# Designing a minibinder against a CARDB protein

The target is a CARDB protein from Negativicutes, possibly a single domain of it.

Target sequence: MPSLINSPAAYSISSSNEGSLVEITITNNNASGGAALANFIVTAIYVGADTEYVWTQEVATLAAQASVTFDLSIDSETYNVANLHVGIAFLNTP

Starting binder: SKMRIHINEKGLVLFIIESKDGLHQVIVRDKDEEIAKKVLDEVADKNPSIEEMEKVVEKIVEEGVDEAYLVFSKKEGGSYSPYSAIYYR

Co-folded model of the target and the binder:
């Protein structure tokens, strides 16, 4: 029986890169003392001309107003940021 | 579309399916990956819509997968960003 995952509305996902060196940041934008983000997976997927790269990281908890940052090194001579997909999935049950 | 499969360090299996509107992910536990792969192989080349993916994941659960997650991603400005997920049990 399907159900929508309770996704906190107050988070953000950002990334930046210097060539094929990528930094991913997840921020919990809930007000101080608010709900933590819990039990989620961060996924980065790169599909380019010379490489495919999939990376995942599970995060147990991220407190309100906190950020977590991950650094990736994608082995590509022809890196193109448009081929990178970054996302989040909450593995909590509703 | 091409289906890609990745198993993370905790045994969750991600199936990544491209469509014309985005990138969809189905996440299951690794004991269930053979059922999910069989069902998803039937539709991966058919450019499934969001509605079709919902029905496919329901079928995966009906065939014996205990839990599955369907994550929707949309292409924005040359990148894809996940925006929604549905849990199936």
């Amino acid at each position: 029986m399907p159900s929508l995952i309770n996704s906190p509305a107050a988070y953000s996902i950002s990334s930046s890169n210097e060539g094929s060196l990528v930094e991913i940041t997840i921020t919990n934008n809930n007000a101080s003392g608010g709900a933590a983000l819990a039990n989620f997976i961060v996924t980065a997927i790169y599909v380019g001309a010379d490489t495919e790269y999939v990376w995942t990281q599970e995060v147990a908890t991220l407190a309100a107003q906190a950020s977590v940052t991950f650094d990736l090194s994608i082995d590509s001579e022809t890196y193109n940021v448009a081929n990178l997909h970054v996302g989040i999935a909450f593995l909590n049950t509703p | 579309s091409k289906m890609r499969i990745h198993i993370n360090e905790k045994g969750l299996v991600l199936f990544i399916i491209e469509s014309k509107d985005g990138l969809h992910q189905v996440i299951v536990r690794d004991k269930d990956e053979e059922i999910a792969k069989k069902v998803l192989d039937e539709v991966a080349d058919k450019n499934p819509s969001i509605e079709e993916m919902e029905k496919v994941v329901e079928k995966i659960v009906e065939e014996g997968v205990d839990e599955a997650y369907l994550v929707f991603s949309k292409k924005e400005g040359g990148s894809y960003s996940p925006y929604s997920a549905i849990y199936y049990r």

All structures and binding outcomes here are computed predictions, not experimental measurements.

## The binder's first two strands

Problem: What is the predicted effect of the binder substitution L14K on binding?

Solution: Strongly negative. Leu14, on the binder's second strand, rests against target Ile41 and Thr56, and with lysine no reliable complex is predicted. Burying a charge there is probably costly. The starting design remains the incumbent, the best so far, until a mutant improves on it.

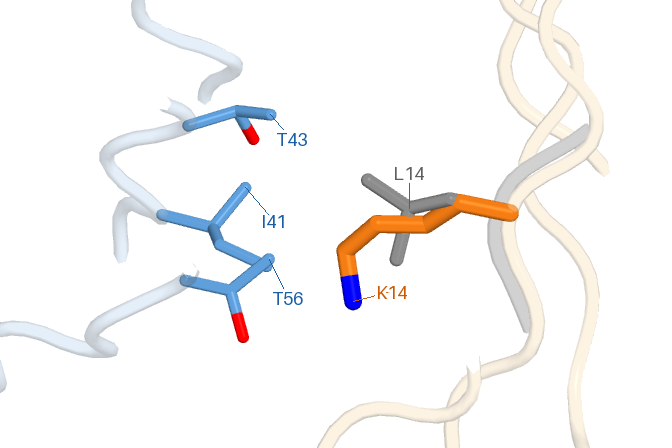
L14K on the incumbent's pose, with the old side chain gray, the new one orange, and target Ile41, Thr43 and Thr56 blue. Dashes in these pictures mark polar contacts in a single prediction; the text goes by what most predictions agree on, which may be fewer bonds.

Problem: How would binding shift if the binder took on L12E?

Solution: It is predicted to weaken sharply. Leu12, on the same strand, lies against target Glu58. The mutant has no dependable placement, plausibly because the two glutamates repel.

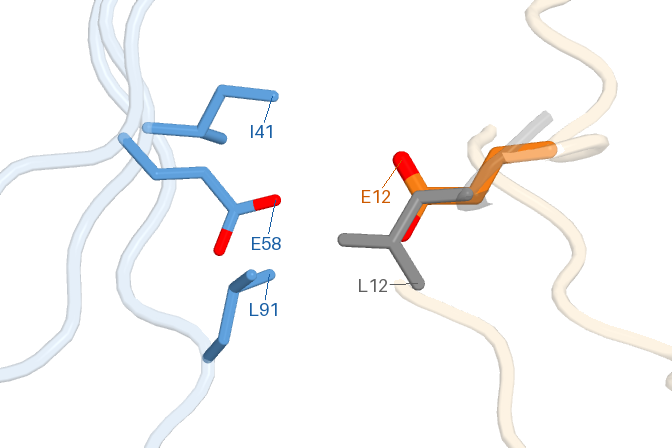
L12E on the incumbent's pose, near target Ile41, Glu58 and Leu91.

Problem: Does N8K compromise binding?

Solution: Yes, predicted binding suffers. Asn8, on the first strand, hydrogen-bonds to target Glu58. Lysine might seem a natural partner for that acid, but docking becomes uncertain, suggesting that length and geometry matter more here than charge.

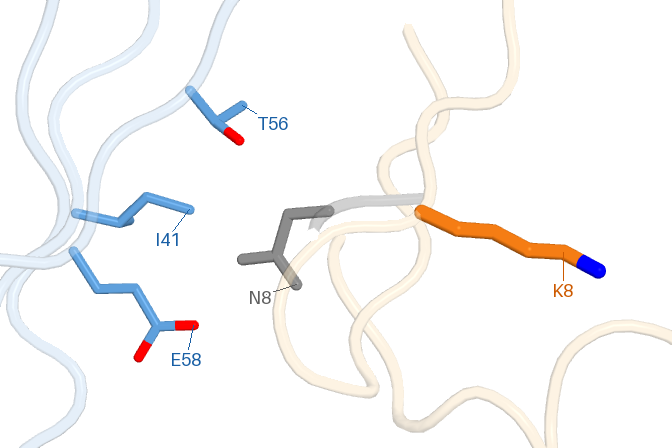
N8K on the incumbent's pose, near target Ile41, Thr56 and Glu58.

Problem: If the binder carried R4I, would binding get stronger?

Solution: No, it is expected to weaken greatly. Arg4, also on the first strand, lies against target Val47 and Glu52 and forms a salt bridge with the latter. Isoleucine cannot supply that bridge, which may be why no convincing complex emerges.

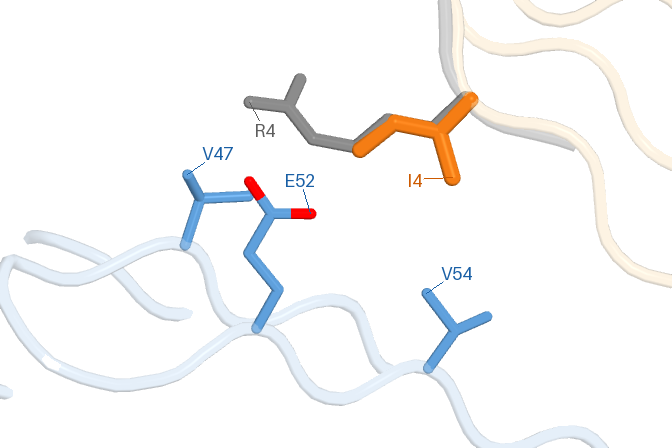
R4I on the incumbent's pose, near target Val47, Glu52 and Val54.

## Across the sheet and its loops

Problem: What effect does S79E have on modelled binding?

Solution: Neutral. Ser79, on the fifth strand, has no consistent target partner, and glutamate only grazes target Ile13, His85 and Val86. Such light contact apparently adds little, and the substitution is not kept.

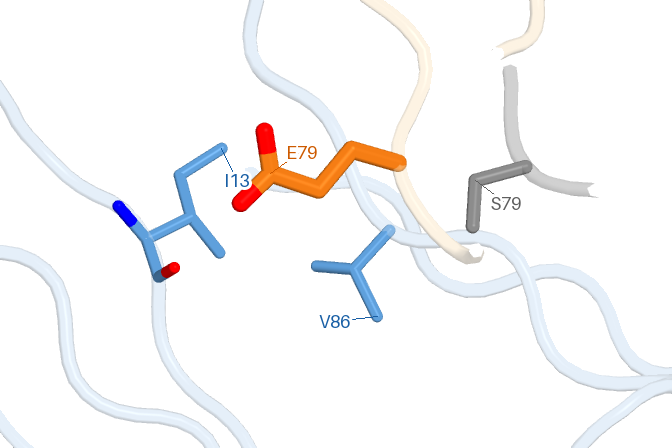
S79E near target Ile13 and Val86, with the incumbent laid onto the mutant's pose.

Problem: How would binding respond to H6R?

Solution: It is predicted to weaken. His6, on the first strand, sits against target Val54 and Thr56, whereas the mutant cannot be placed with confidence. This uncharged patch may suit a compact ring better than a long, charged chain.

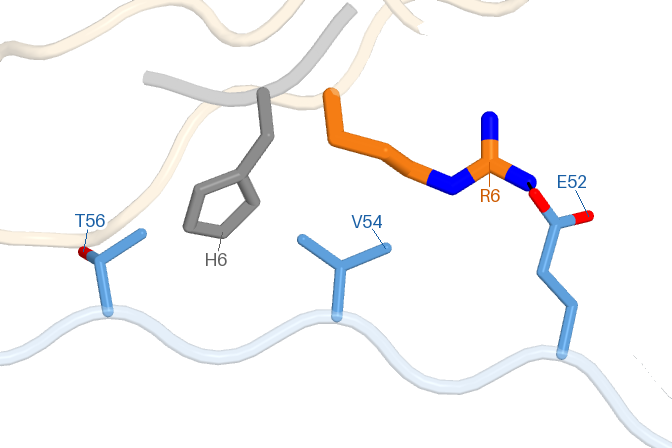
H6R beside target Glu52, Val54 and Thr56.

Problem: Is binding compromised by K10E?

Solution: Yes, computed binding declines. Lys10, in a binder loop, touches target Glu58, while glutamate finds no lasting partner. Binder Asn8 also loses its hydrogen bond to that residue, although binder Pro82 gains contact with target Ile88. Repulsion between the acids is a likely cause.

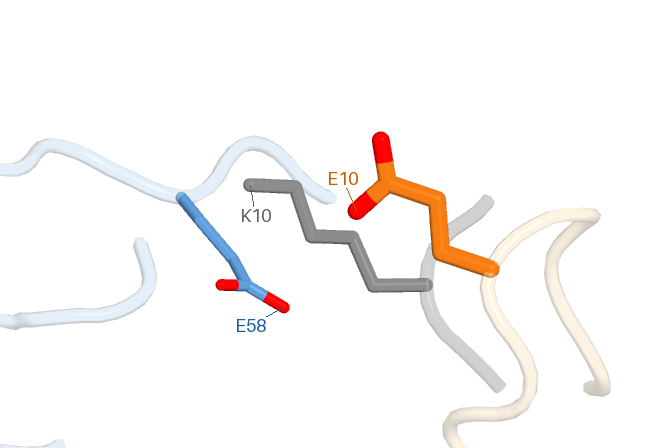
K10E beside target Glu58.

Problem: Would L23Q make binding stronger?

Solution: No, the prediction is weaker binding. Leu23, on the third strand, only brushes target Ile45 and His85, yet glutamine leaves the binding mode unresolved. These faint contacts do not readily explain the loss.

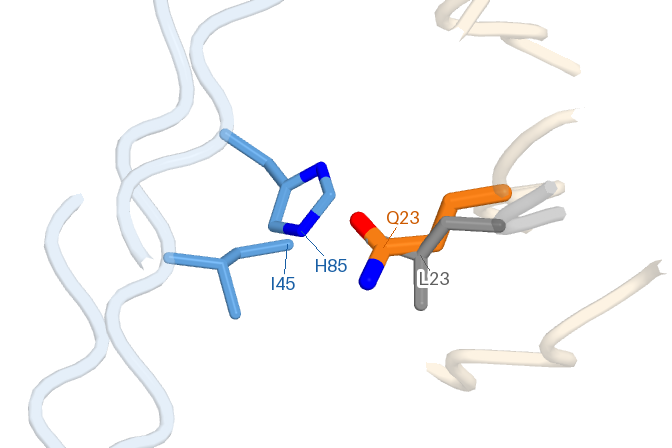
L23Q beside target Ile45 and His85.

Problem: What is the predicted effect of I86K?

Solution: Negative. Ile86, on the fifth strand, leans on target Pro2, and the lysine mutant docks unreliably. A nonpolar, beta-branched side chain probably serves both that contact and the strand better.

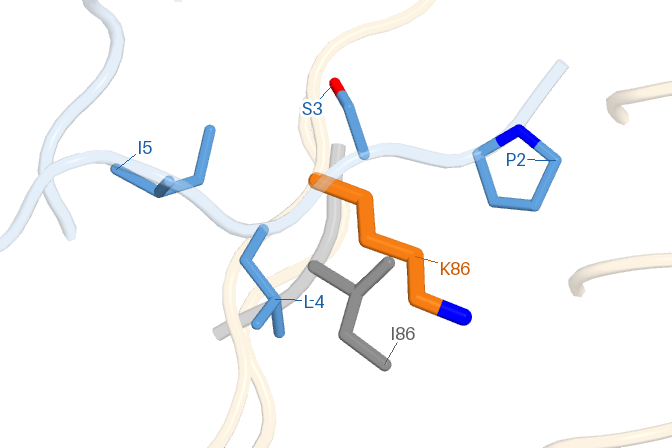
I86K on the incumbent's pose, near target Pro2, Ser3, Leu4 and Ile5.

Problem: How would binding shift with R89G?

Solution: It is expected to stay about the same. Arg89, the binder's last residue, skims target Met1, and glycine makes no regular contact, so the side chain seems dispensable. Binder Gln25 and Tyr69 pick up target Thr43 and Phe90 respectively, while binder Asn8 loses its hydrogen bond. The incumbent stays.

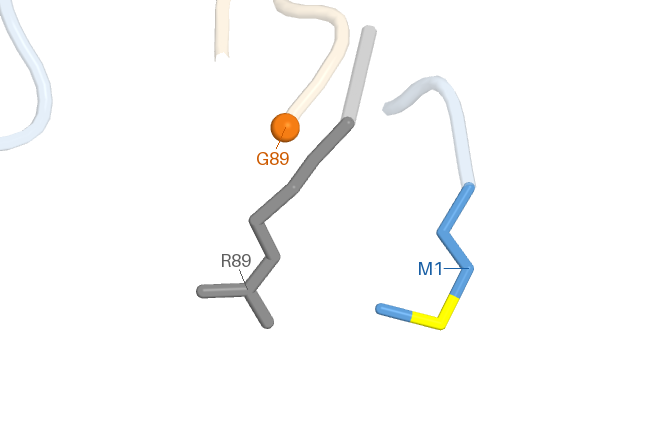
R89G beside target Met1.

Problem: Does L23N compromise binding?

Solution: Yes, predicted binding falls steeply. Leucine's light touch on target Ile45 and His85 gives way to an uncertain complex. Both amides tried here fare poorly, the shorter one more so. Leucine's nonpolar bulk may support the binder's own structure, though the contacts cannot establish this.

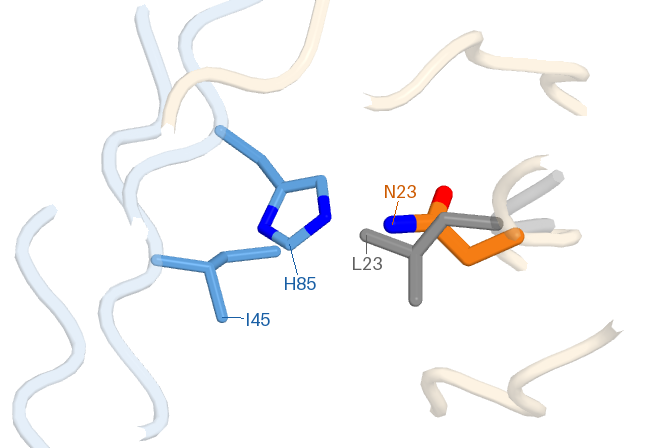
L23N on the incumbent's pose, near target Ile45 and His85.

Problem: If the binder carried R4A, would it bind more tightly?

Solution: No, modelled binding weakens instead. Alanine lacks arginine's reach toward target Val47 and its charge for target Glu52, and no trustworthy arrangement appears. As with isoleucine, which fares worse still, the missing salt bridge probably contributes.

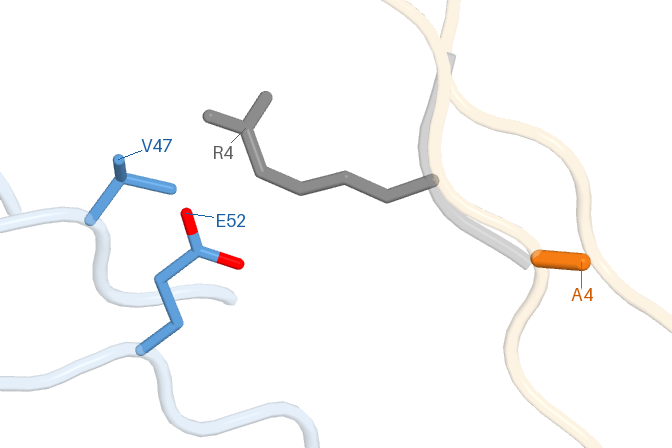
R4A on the incumbent's pose, near target Val47 and Glu52.

## The binder's fourth and fifth strands

Problem: What is the predicted effect of P82S?

Solution: Strongly positive, and this mutant becomes the incumbent. Pro82, on the fifth strand, hardly reaches target Ile88. Serine settles against target Tyr11 and hydrogen-bonds to it through its own backbone, while its hydroxyl bonds to the backbone of target Ile88. Proline has neither a backbone NH nor a hydroxyl, so it plausibly hindered these interactions.

The binder also shifts on the target. Its Lys10 gains a salt bridge with target Glu58, and its Leu12 and Gln25 meet target Leu91 and Thr43 respectively. It gives up Asn8's hydrogen bond to target Glu58, along with the backbone bonds from Ala85 and Tyr87 to target Ile5 and Ser3.

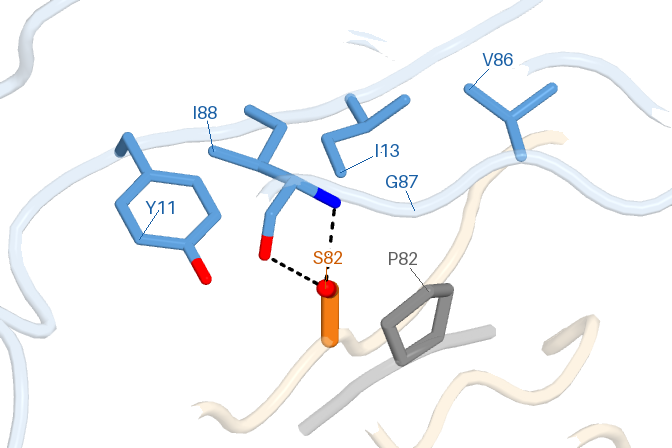
P82S beside target Tyr11, Ile13, Val86, Gly87 and Ile88.

Problem: How would binding shift if the incumbent took on I86V?

Solution: It is predicted to strengthen, and I86V is carried forward with P82S. In the shifted pose, binder Ile86 shares a backbone hydrogen bond with target Ile5 and contacts target Asn92 and Thr93. Valine keeps that bond and the Asn92 contact, but nestles against Ile5 in place of Thr93. One carbon smaller and still beta-branched, it may fit the paired strands better. Binder Asn8 now bonds to target Thr56, while the Lys10 salt bridge and Leu12's contact with target Leu91 disappear.

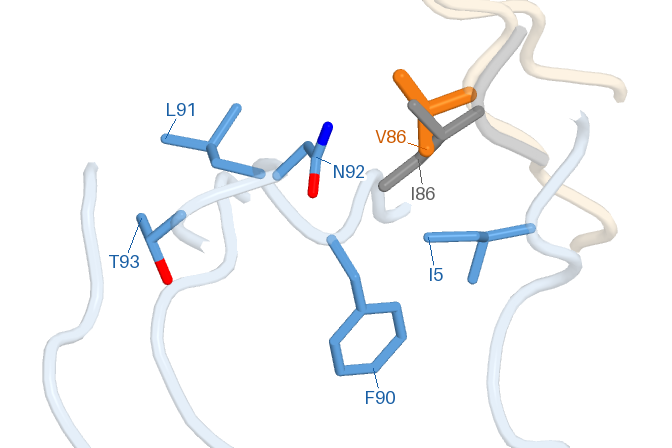
I86V beside target Ile5, Phe90, Leu91, Asn92 and Thr93.

Problem: Does S82G compromise binding?

Solution: Yes, the predicted loss is large, so serine stays. Glycine gives up serine's bonds to target Tyr11 and Ile88 and merely brushes target Pro8. Binder Ser84 also loses its hydrogen bonds to target Ser7. New contacts from binder Val71, Ser73 and Lys75 do not compensate. Removing proline is evidently not enough: serine's hydroxyl and its less flexible backbone, compared with glycine, may both matter.

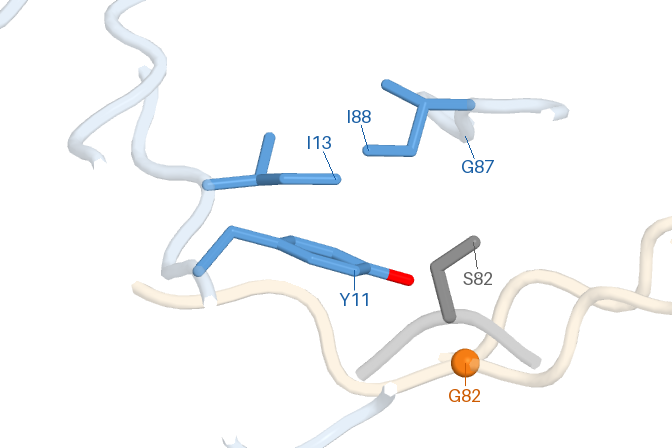
S82G beside target Tyr11, Ile13, Gly87 and Ile88.

Problem: Would binding get stronger with Y69F?

Solution: No, it is expected to weaken, so tyrosine stays. Tyr69, on the fourth strand, lies against target Leu91 and Asn92 and hydrogen-bonds to the latter's backbone. Phenylalanine contacts target Phe90 and Leu91 but lacks the hydroxyl for that bond, the likely source of the loss.

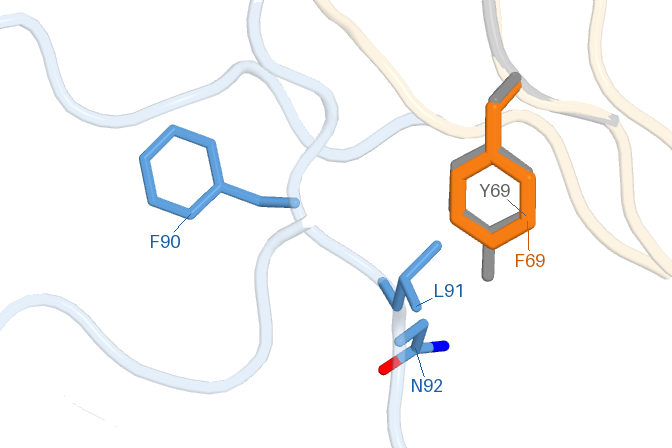
Y69F beside target Phe90, Leu91 and Asn92.

## The whole interface

The best design carries P82S and I86V, and is predicted to bind far better than the start, with a confidently modelled interface.

Final binder: SKMRIHINEKGLVLFIIESKDGLHQVIVRDKDEEIAKKVLDEVADKNPSIEEMEKVVEKIVEEGVDEAYLVFSKKEGGSYSSYSAVYYR

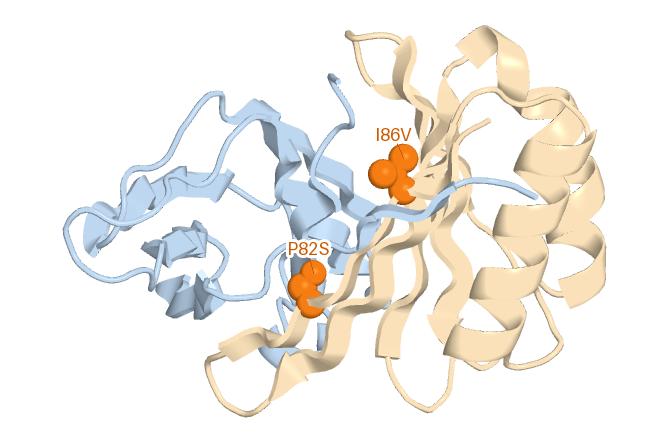
The final complex, with the target pale blue, the binder pale orange, and the side chains from P82S and I86V as orange spheres.

The predictions favor a binder whose fifth strand pairs with the target's backbone: Tyr80 with target Ile13, Ser84 with Ser7, Val86 with Ile5, and Tyr88 with Ser3. Along that strand they prefer a small hydroxyl-bearing residue at 82 over proline or glycine, and a compact, branched, nonpolar one at 86.

Across the binder's sheet, they favor arginine at 4 for target Glu52, compact polar residues at 6 and 8, leucines at 12, 14 and 23, and tyrosine's hydroxyl at 69. Binder positions 79 and 89 tolerate the substitutions tried in the starting design. The predictions argue against acids at 10 and 12 near target Glu58, long positive side chains at 6, 8, 14 and 86, and amides at 23.